Engineer: The target is a ketopantoate reductase family protein from Coriobacteriia, possibly a single domain: MARAGISHAIEADIRRRQWIKFMLNVGLNQTCMVFGGTYGSIVAPGEQNRCFIAAMREAIAVARAEGVDLDEDDLLQMVSMVESLDPAGMPSMAQDRINRKRSEVDQFAGTVIRLADRHGILVPQNRYLYSRVAQIEAAYMDELDEGLRWE

The starting nanobody is: QVKLEESGGGSVQAGGSLRLSCAASGHIAVILYGGWFRQVPGKEREGVARINAVTGRTWYADSVRDRFTISQDNAKNTVYLQMNSLKLEDTAIYYCTLELVLYSGPRLRYDVWGQGTQVTVSS

A model of the two together, with the target as the first chain:
């Protein structure tokens, strides 16, 4: 019984850390892709920063509805972590845009939207990010296809 | 959930013109691609024209190039096909198709097809 209690605490801690990583990816990766940003530009005051923060707050709301106790302190810790990175660096989805590859938007904003719909939570920032990423992908995926591809 | 309303078909004499319209209704966030296919009964559908709604890039089948023009009005969620210098061989059922993103639902990306509209060209 004591080992079962420790195992549940370990599983809960792992799940919480996975959700913090998800929150960061939702905000950082998608916003950098949409704005063509870097770690430096996303933490600078302005529209990119506001989008970054809002998208993560939406992920917090969804996490809490899923029973994971994320809060503003977790968000602020992740912002501080990004501030410590190479300001010229960029996350994987911004690299996907430069390399004209299919992004993980369905796994990030798509997941936030699906869970938000289930819980009746408003996630306008993630809906915006989903649509903008889809448009950016359509623009460069068309350049990769040499003709009409209609299923 | 998403419905396409096709219009503008009908009968016209060879050398005439028609304009097809395809209006999408529903909770649509954006249109990514629009296009038109046509089908003569007993034959496979063939692509006629396609537009990338994000970039404006277009494609046309060789048989309609310089006679047909595809265009869009994103504010109205509508794609158009202007068909000029119509020939007898343009007689077919014309189908609109859109690839789009929805605001909500179990699936956010959809390829949607219209019901088809008849175009008949006579001499």
């Amino acid at each position: 019984m004591a080992r079962a209690g420790i195992s549940h605490a370990i599983e809960a801690d792992i799940r919480r850390r996975q959700w913090i990583k998800f929150m960061l990816n939702v905000g950082l990766n998608q916003t950098c892709m949409v704005f063509g940003g870097t770690y430096g530009s996303i933490v600078a005051p302005g529209e990119q920063n506001r989008c970054f923060i809002a998208a993560m707050r939406e992920a917090i709301a969804v996490a809490r509805a899923e029973g994971v106790d994320l809060d503003e302190d977790d968000l602020l810790q992740m912002v501080s972590m990004v501030e410590s990175l190479d300001p010229a660096g960029m996350p994987s989805m911004a690299q996907d845009r430069i390399n004209r590859k299919r992004s993980e938007v369905d796994q990030f904003a798509g997941t936030v939207i699906r869970l938000a719909d289930r819980h009746g939570i408003l996630v306008p920032q993630n809906r915006y990010l989903y649509s903008r990423v889809a448009q950016i992908e359509a623009a460069y995926m068309d350049e990769l296809d040499e003709g009409l591809r209609w299923e | 959930q998403v419905k396409l309303e096709e219009s503008g078909g009908g009968s016209v004499q060879a050398g005439g013109s028609l304009r097809l319209s395809c209006a999408a209704s529903g909770h649509i966030a954006v249109i990514l691609y629009g296009g038109w296919f046509r089908q003569v009964p007993g034959k496979e559908r063939e692509g006629v024209a396609r537009i990338n709604a994000v970039t404006g890039r277009t494609w046309y089948a060789d048989s309609v190039r310089d006679r047909f023009t595809i265009s869009q009005d994103n504010a109205k969620n509508t794609v158009y096909l202007q068909m000029n210098s119509l020939k007898l061989e343009d007689t077919a059922i014309y189908y609109c198709t859109l690839e789009l993103v929805l605001y909500s639902g179990p699936r956010l990306r959809y390829d949607v097809w219209g019901q088809g509209t008849q175009v008949t060209v006579s001499s």

How does it sit?

Analyst: All structures and binding outcomes here are computed, not measured. Numbering is sequential along each chain. The binder covers a largely helical face. In CDR1, V30 and L32 lean on target Q135, and Y33 hydrogen-bonds to the target's A138 backbone. In CDR2, N52 and R57 engage target D142, while R50 joins framework F37 and CDR3's T97 around target W150. Further along CDR3, V101 and L108 rest on target Y130, and R109 forms a salt bridge with target E137.

Engineer: Is R50I/D111S predicted to be favourable or unfavourable for binding?

Analyst: Neither; it is predicted to be about neutral. I50 keeps the arginine's contacts with target L148 and W150 and adds L144, a sensible setting for a hydrophobic side chain. But the hydrogen bond to the target's R149 backbone goes, as do bonds from N52 and R57 to target D142, so gains and losses may cancel. CDR3 position 111 makes no lasting contact either way. The starting design remains the current lead.

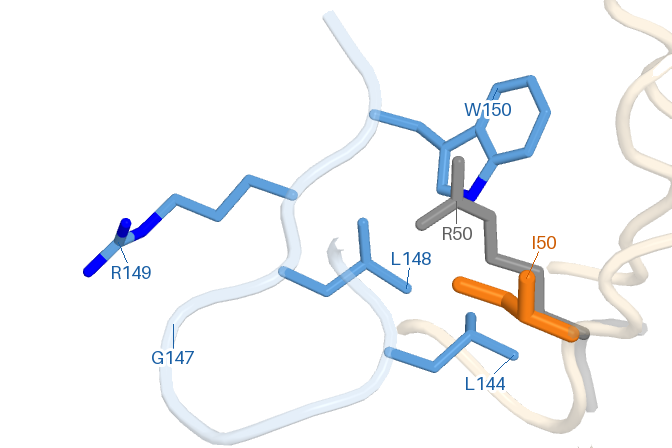
R50I beside target L144, L148, R149 and W150, with the old side chain gray, the new one orange and target residues blue. The close-ups each come from a single predicted structure, whose polar contacts are dashed; the text goes by what most predictions agree on, which may be fewer bonds.

Engineer: Which way does L32I/Y33L shift the predicted affinity?

Analyst: Downward, by the prediction. I32 keeps the contacts with target A134 and Q135, but L33 gives up the tyrosine's hold on target A138 and only grazes G147 and L148. Binder N52 also loses its bond to target D142. A new salt bridge from R57 to target D145 apparently does not compensate, and the current lead stays.

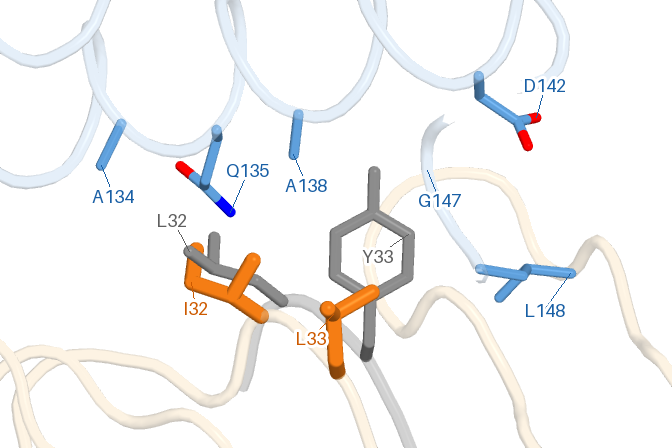
L32I/Y33L with target A134, Q135, A138, D142, G147 and L148.

Engineer: Is A29S/Y103R/D111L predicted to bind less well than the current lead?

Analyst: No; better binding is predicted. In CDR1, S29 adds a hydroxyl that hydrogen-bonds to target S131. In CDR3, R103 retains the backbone bond to target R127, which needs no particular side chain. L111 replaces an unengaged acid with a hydrophobic group against target W150, and Y33 gains target D145 and W150. No change can be credited alone; all three enter the current lead.

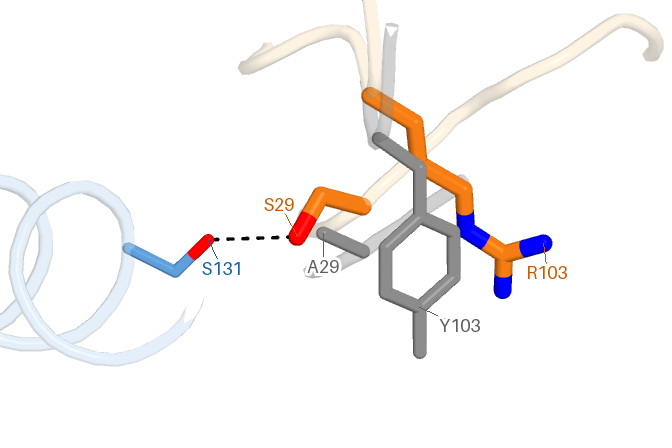
Y103R and A29S, shown with target S131.

Engineer: Is V54L/W59T/L108W expected to increase affinity?

Analyst: No; a large decrease is expected, and the complex has no reliable predicted arrangement. In the current lead, CDR2's V54 touches target Q135, W59 lies against target D145 and G147, and L108 sits on target I113 and Y130. Enlarging two side chains while shrinking the tryptophan may spoil the fit, but the culprit is unclear. None is kept.

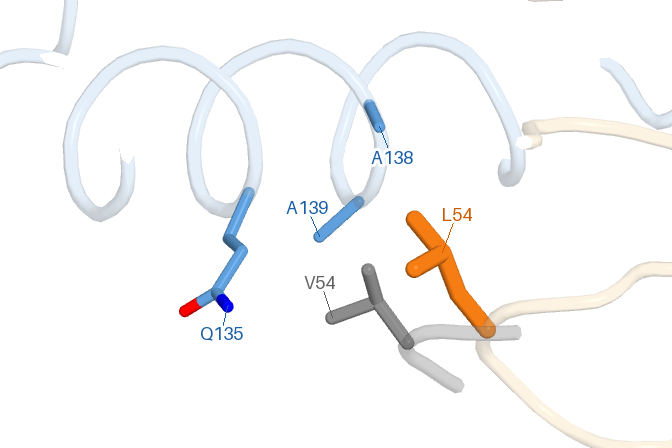
V54L near target Q135, A138 and A139.

Engineer: How does G35L/R109Y/L111F fare?

Analyst: It is predicted to be strongly unfavourable, with no trustworthy placement of the binder. CDR1's G35 and CDR3's L111 both border target W150, so extra bulk could crowd it. Tyrosine at 109 also cannot supply the salt bridge to target E137. The current lead stands.

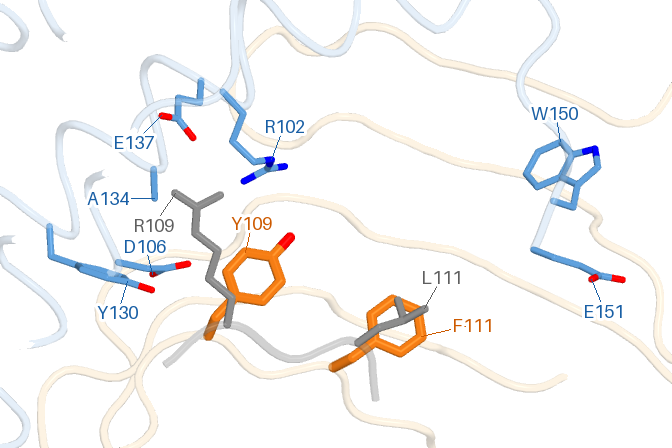
R109Y/L111F with target R102, D106, Y130, A134, E137, W150 and E151.

Engineer: Where does G35M/T97L/V101R move the computed affinity?

Analyst: Sharply downward, in the prediction. The binding mode becomes uncertain, so only the old contacts can guide us. G35 and T97 are small neighbours of target W150, and V101 makes a nonpolar contact with target Y130. All three grow, and one gains a charge, perhaps more than these sites can accommodate. The mutant is dropped.

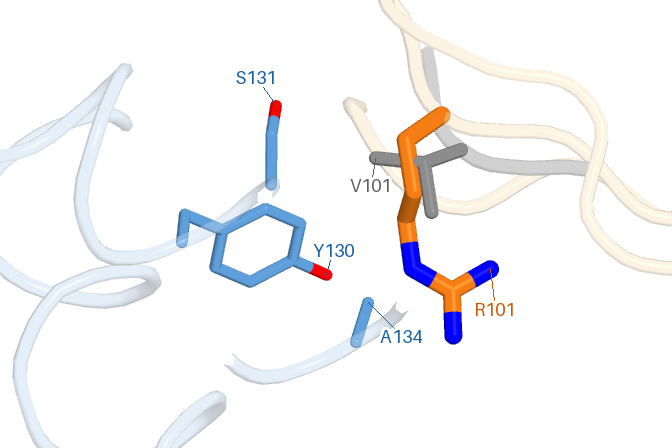
V101R beside target Y130, S131 and A134.

Engineer: Is weaker binding expected from Y33W/V101Y/L108D?

Analyst: Yes, much weaker binding is predicted, and no dependable complex emerges. Tryptophan lacks the hydroxyl that Y33 can offer target D145. Meanwhile, V101Y adds bulk at target Y130, and L108D puts a charge against hydrophobic target I113 and Y130. Any of these could be responsible. The current lead is unchanged.

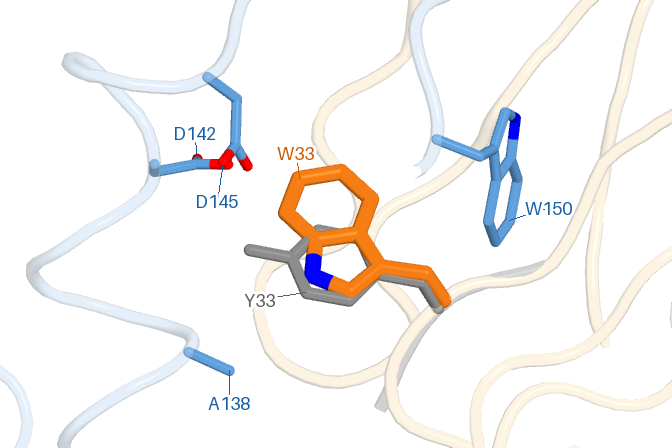
Y33W laid onto the earlier design's pose, with target A138, D142, D145 and W150.

Engineer: Is an increase expected from R57D/R109Y?

Analyst: No; a large decrease is expected, again without a credible docking position. R57 hydrogen-bonds to the backbone of target D142, and R109 pairs with target E137. Removing both positive charges and adding an acid probably suits this acidic surface poorly. Neither change is kept.

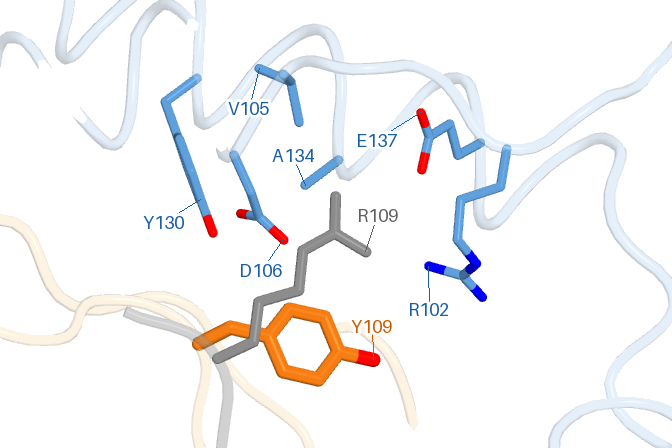
R109Y among target R102, V105, D106, Y130, A134 and E137.

Engineer: Is T55S/R109L favourable or unfavourable?

Analyst: Strongly unfavourable in the prediction, which cannot settle the binder's position. CDR2's T55 touches target A139 and hydrogen-bonds to target D142; serine retains a hydroxyl but loses a methyl. Leucine at 109 forfeits the salt bridge. Every mutant lacking R109 has fared this way, suggesting it matters despite the positive target R102 nearby, though it is never changed alone. The current lead holds.

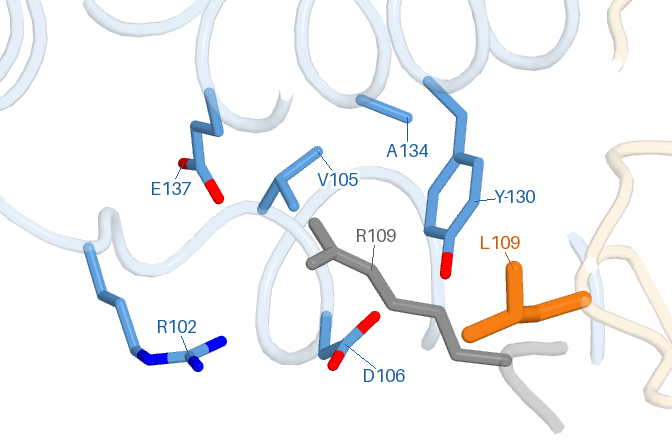
R109L among target R102, V105, D106, Y130, A134 and E137.

Engineer: In which direction is V30M/L32M/V54S predicted to shift affinity?

Analyst: Steeply downward, as modelled. M30 adds target S131 and S54 still touches target Q135, but M32 loses Q135. Binder Y33 moves from target D145 to D142, and N52 loses its bond to the target's A138 backbone. The compact hydrophobic originals may seat these loops better, although the contacts hardly explain so large a drop. The mutant is set aside.

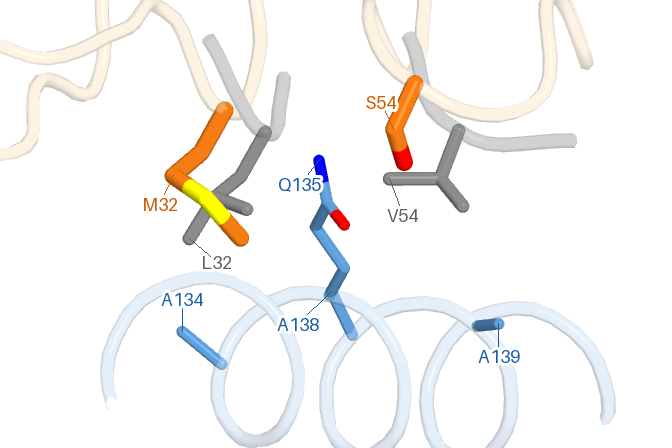
L32M/V54S with target A134, Q135, A138 and A139.

Engineer: Would S29L/G35D/R57K be expected to bind less well?

Analyst: Yes, weaker binding is expected. L29 cannot make the serine's hydrogen bond to target S131. K57 merely brushes target D142, so keeping the charge does not preserve arginine's backbone bond. D35 has little contact with target W150, while nearby binder Y33 loses both W150 and D145. We keep the current lead.

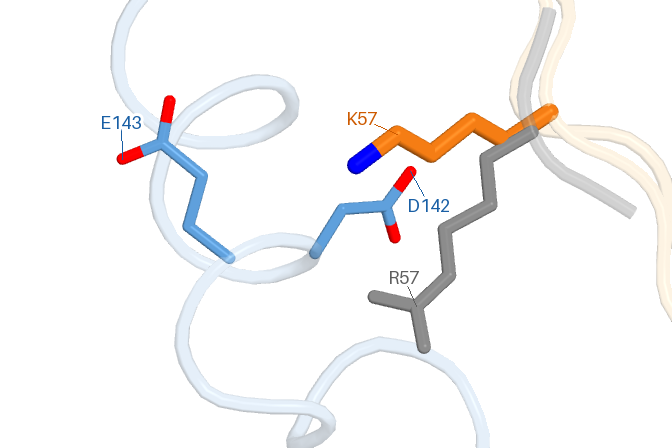
R57K beside target D142 and E143.

Engineer: Is Y33G/Y110T expected to raise affinity?

Analyst: Yes, an increase is expected. G33 abandons the tyrosine's contacts with target A138, D145 and W150, and CDR3 position 110 has no persistent contact before or after. Elsewhere, salt bridges appear from R50 to target D142 and from R109 to target D106, though R50 and N52 each lose a hydrogen bond. Leucine and tryptophan at 33 both appeared in poorer mutants, so removing the side chain may let the surfaces settle differently. Y110T could also contribute. Both join the current lead.

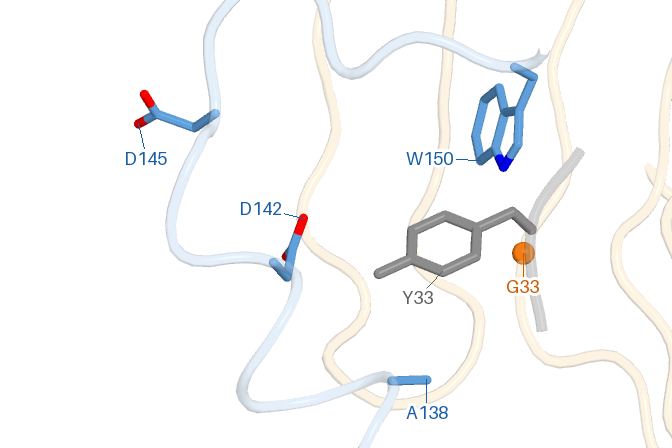
Y33G with target A138, D142, D145 and W150.

Engineer: What is the verdict on E99A/L100V?

Analyst: Strongly favourable, according to the prediction. In CDR3, E99 has no stable partner, whereas A99 nestles against target E143 and L144. Removing a negative charge beside that acidic stretch plausibly allows a closer approach. Binder L32 also reaches target E143 and F37 gains target L148, although the S29 hydrogen bond and the R50 bridge to target D142 disappear. Position 100 stays out of contact, but an indirect effect is possible. This becomes the current lead.

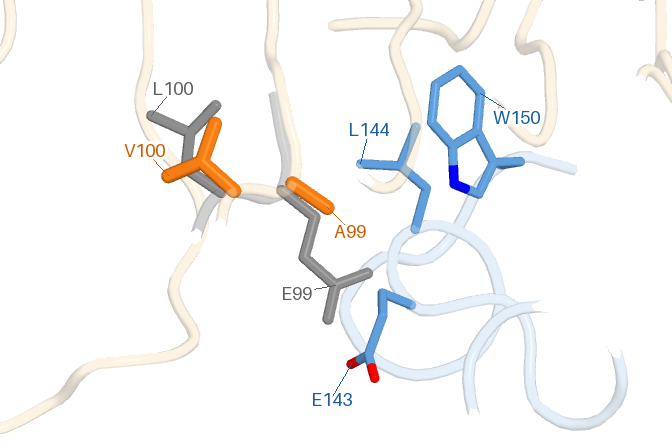
E99A/L100V with target E143, L144 and W150.

Engineer: Which way does S29L/N52Q take the modelled affinity?

Analyst: Downward; the computed affinity drops. Binder position 29 only skims the target, whether as serine or leucine. N52, however, hydrogen-bonds to target D142 and the A138 backbone, and Q52 makes neither bond. Its extra methylene probably misplaces the amide, and a regained bridge from R50 to target D142 does not rescue the pair. The current lead stays.

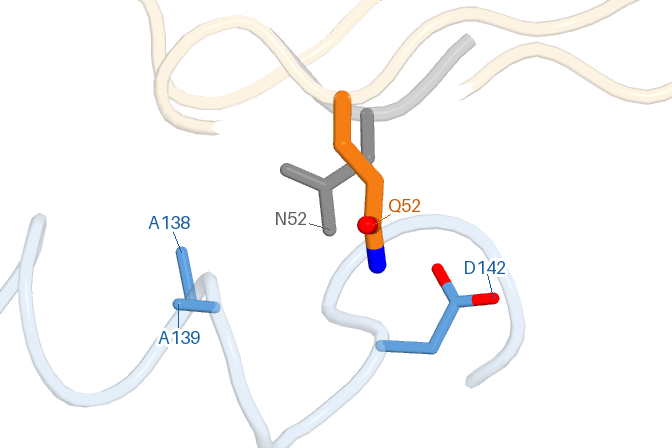
N52Q near target A138, A139 and D142.

Engineer: Is R50G/A99D predicted to bind less well?

Analyst: Yes, far weaker binding is predicted. G50 loses arginine's contact with target L144, most of its contact with W150, and its salt bridge to D145. D99 still touches target L144 but brings a negative charge close to D145. Since the earlier mutant with isoleucine at 50 was about neutral, lost bulk may matter alongside the likely repulsion. Neither change is kept.

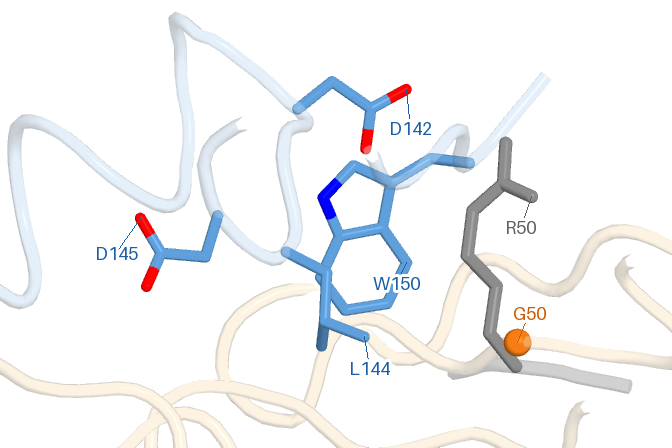
R50G with target D142, L144, D145 and W150.

Engineer: Which design is best overall?

Analyst: The one carrying A29S/Y33G/E99A/L100V/Y103R/Y110T/D111L. It is predicted to bind far better than the start, with a confidently modelled interface: QVKLEESGGGSVQAGGSLRLSCAASGHISVILGGGWFRQVPGKEREGVARINAVTGRTWYADSVRDRFTISQDNAKNTVYLQMNSLKLEDTAIYYCTLAVVLRSGPRLRTLVWGQGTQVTVSS

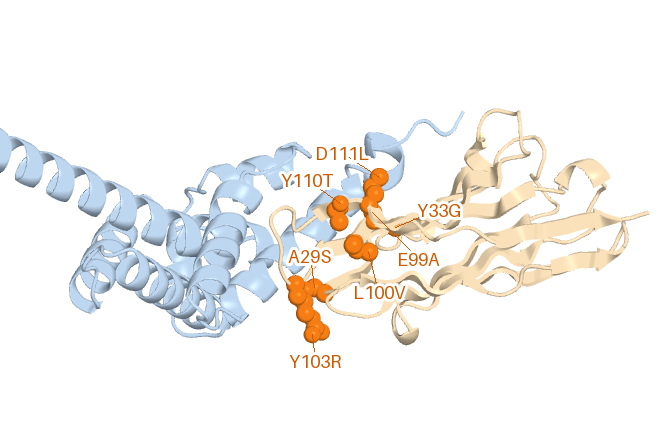
The whole final complex, with the target pale blue, the binder pale orange and side chains that differ from the start as orange spheres.

Engineer: What does this target want from a binder?

Analyst: The predictions favor positive charge facing its acids: binder R109 against target D106, E137 and E143, and R50 against target D145. They favor a short amide, N52, bonding to target D142 and the A138 backbone. Compact hydrophobic side chains suit the helical face, with V30, L32 and V54 around target Q135, and V101 and L108 on target Y130. Target L148 and W150 take largely nonpolar cover, shared among binder F37, W59, T97, L111 and W113.

They also favor leaving room, with glycine at binder positions 33 and 35 and alanine at 99. Avoid acids at 99, losing R109, stripping the side chain from 50, lengthening N52, and adding bulk or charge at 101 and 108. Because the changes come in groups, each single-position preference remains an inference.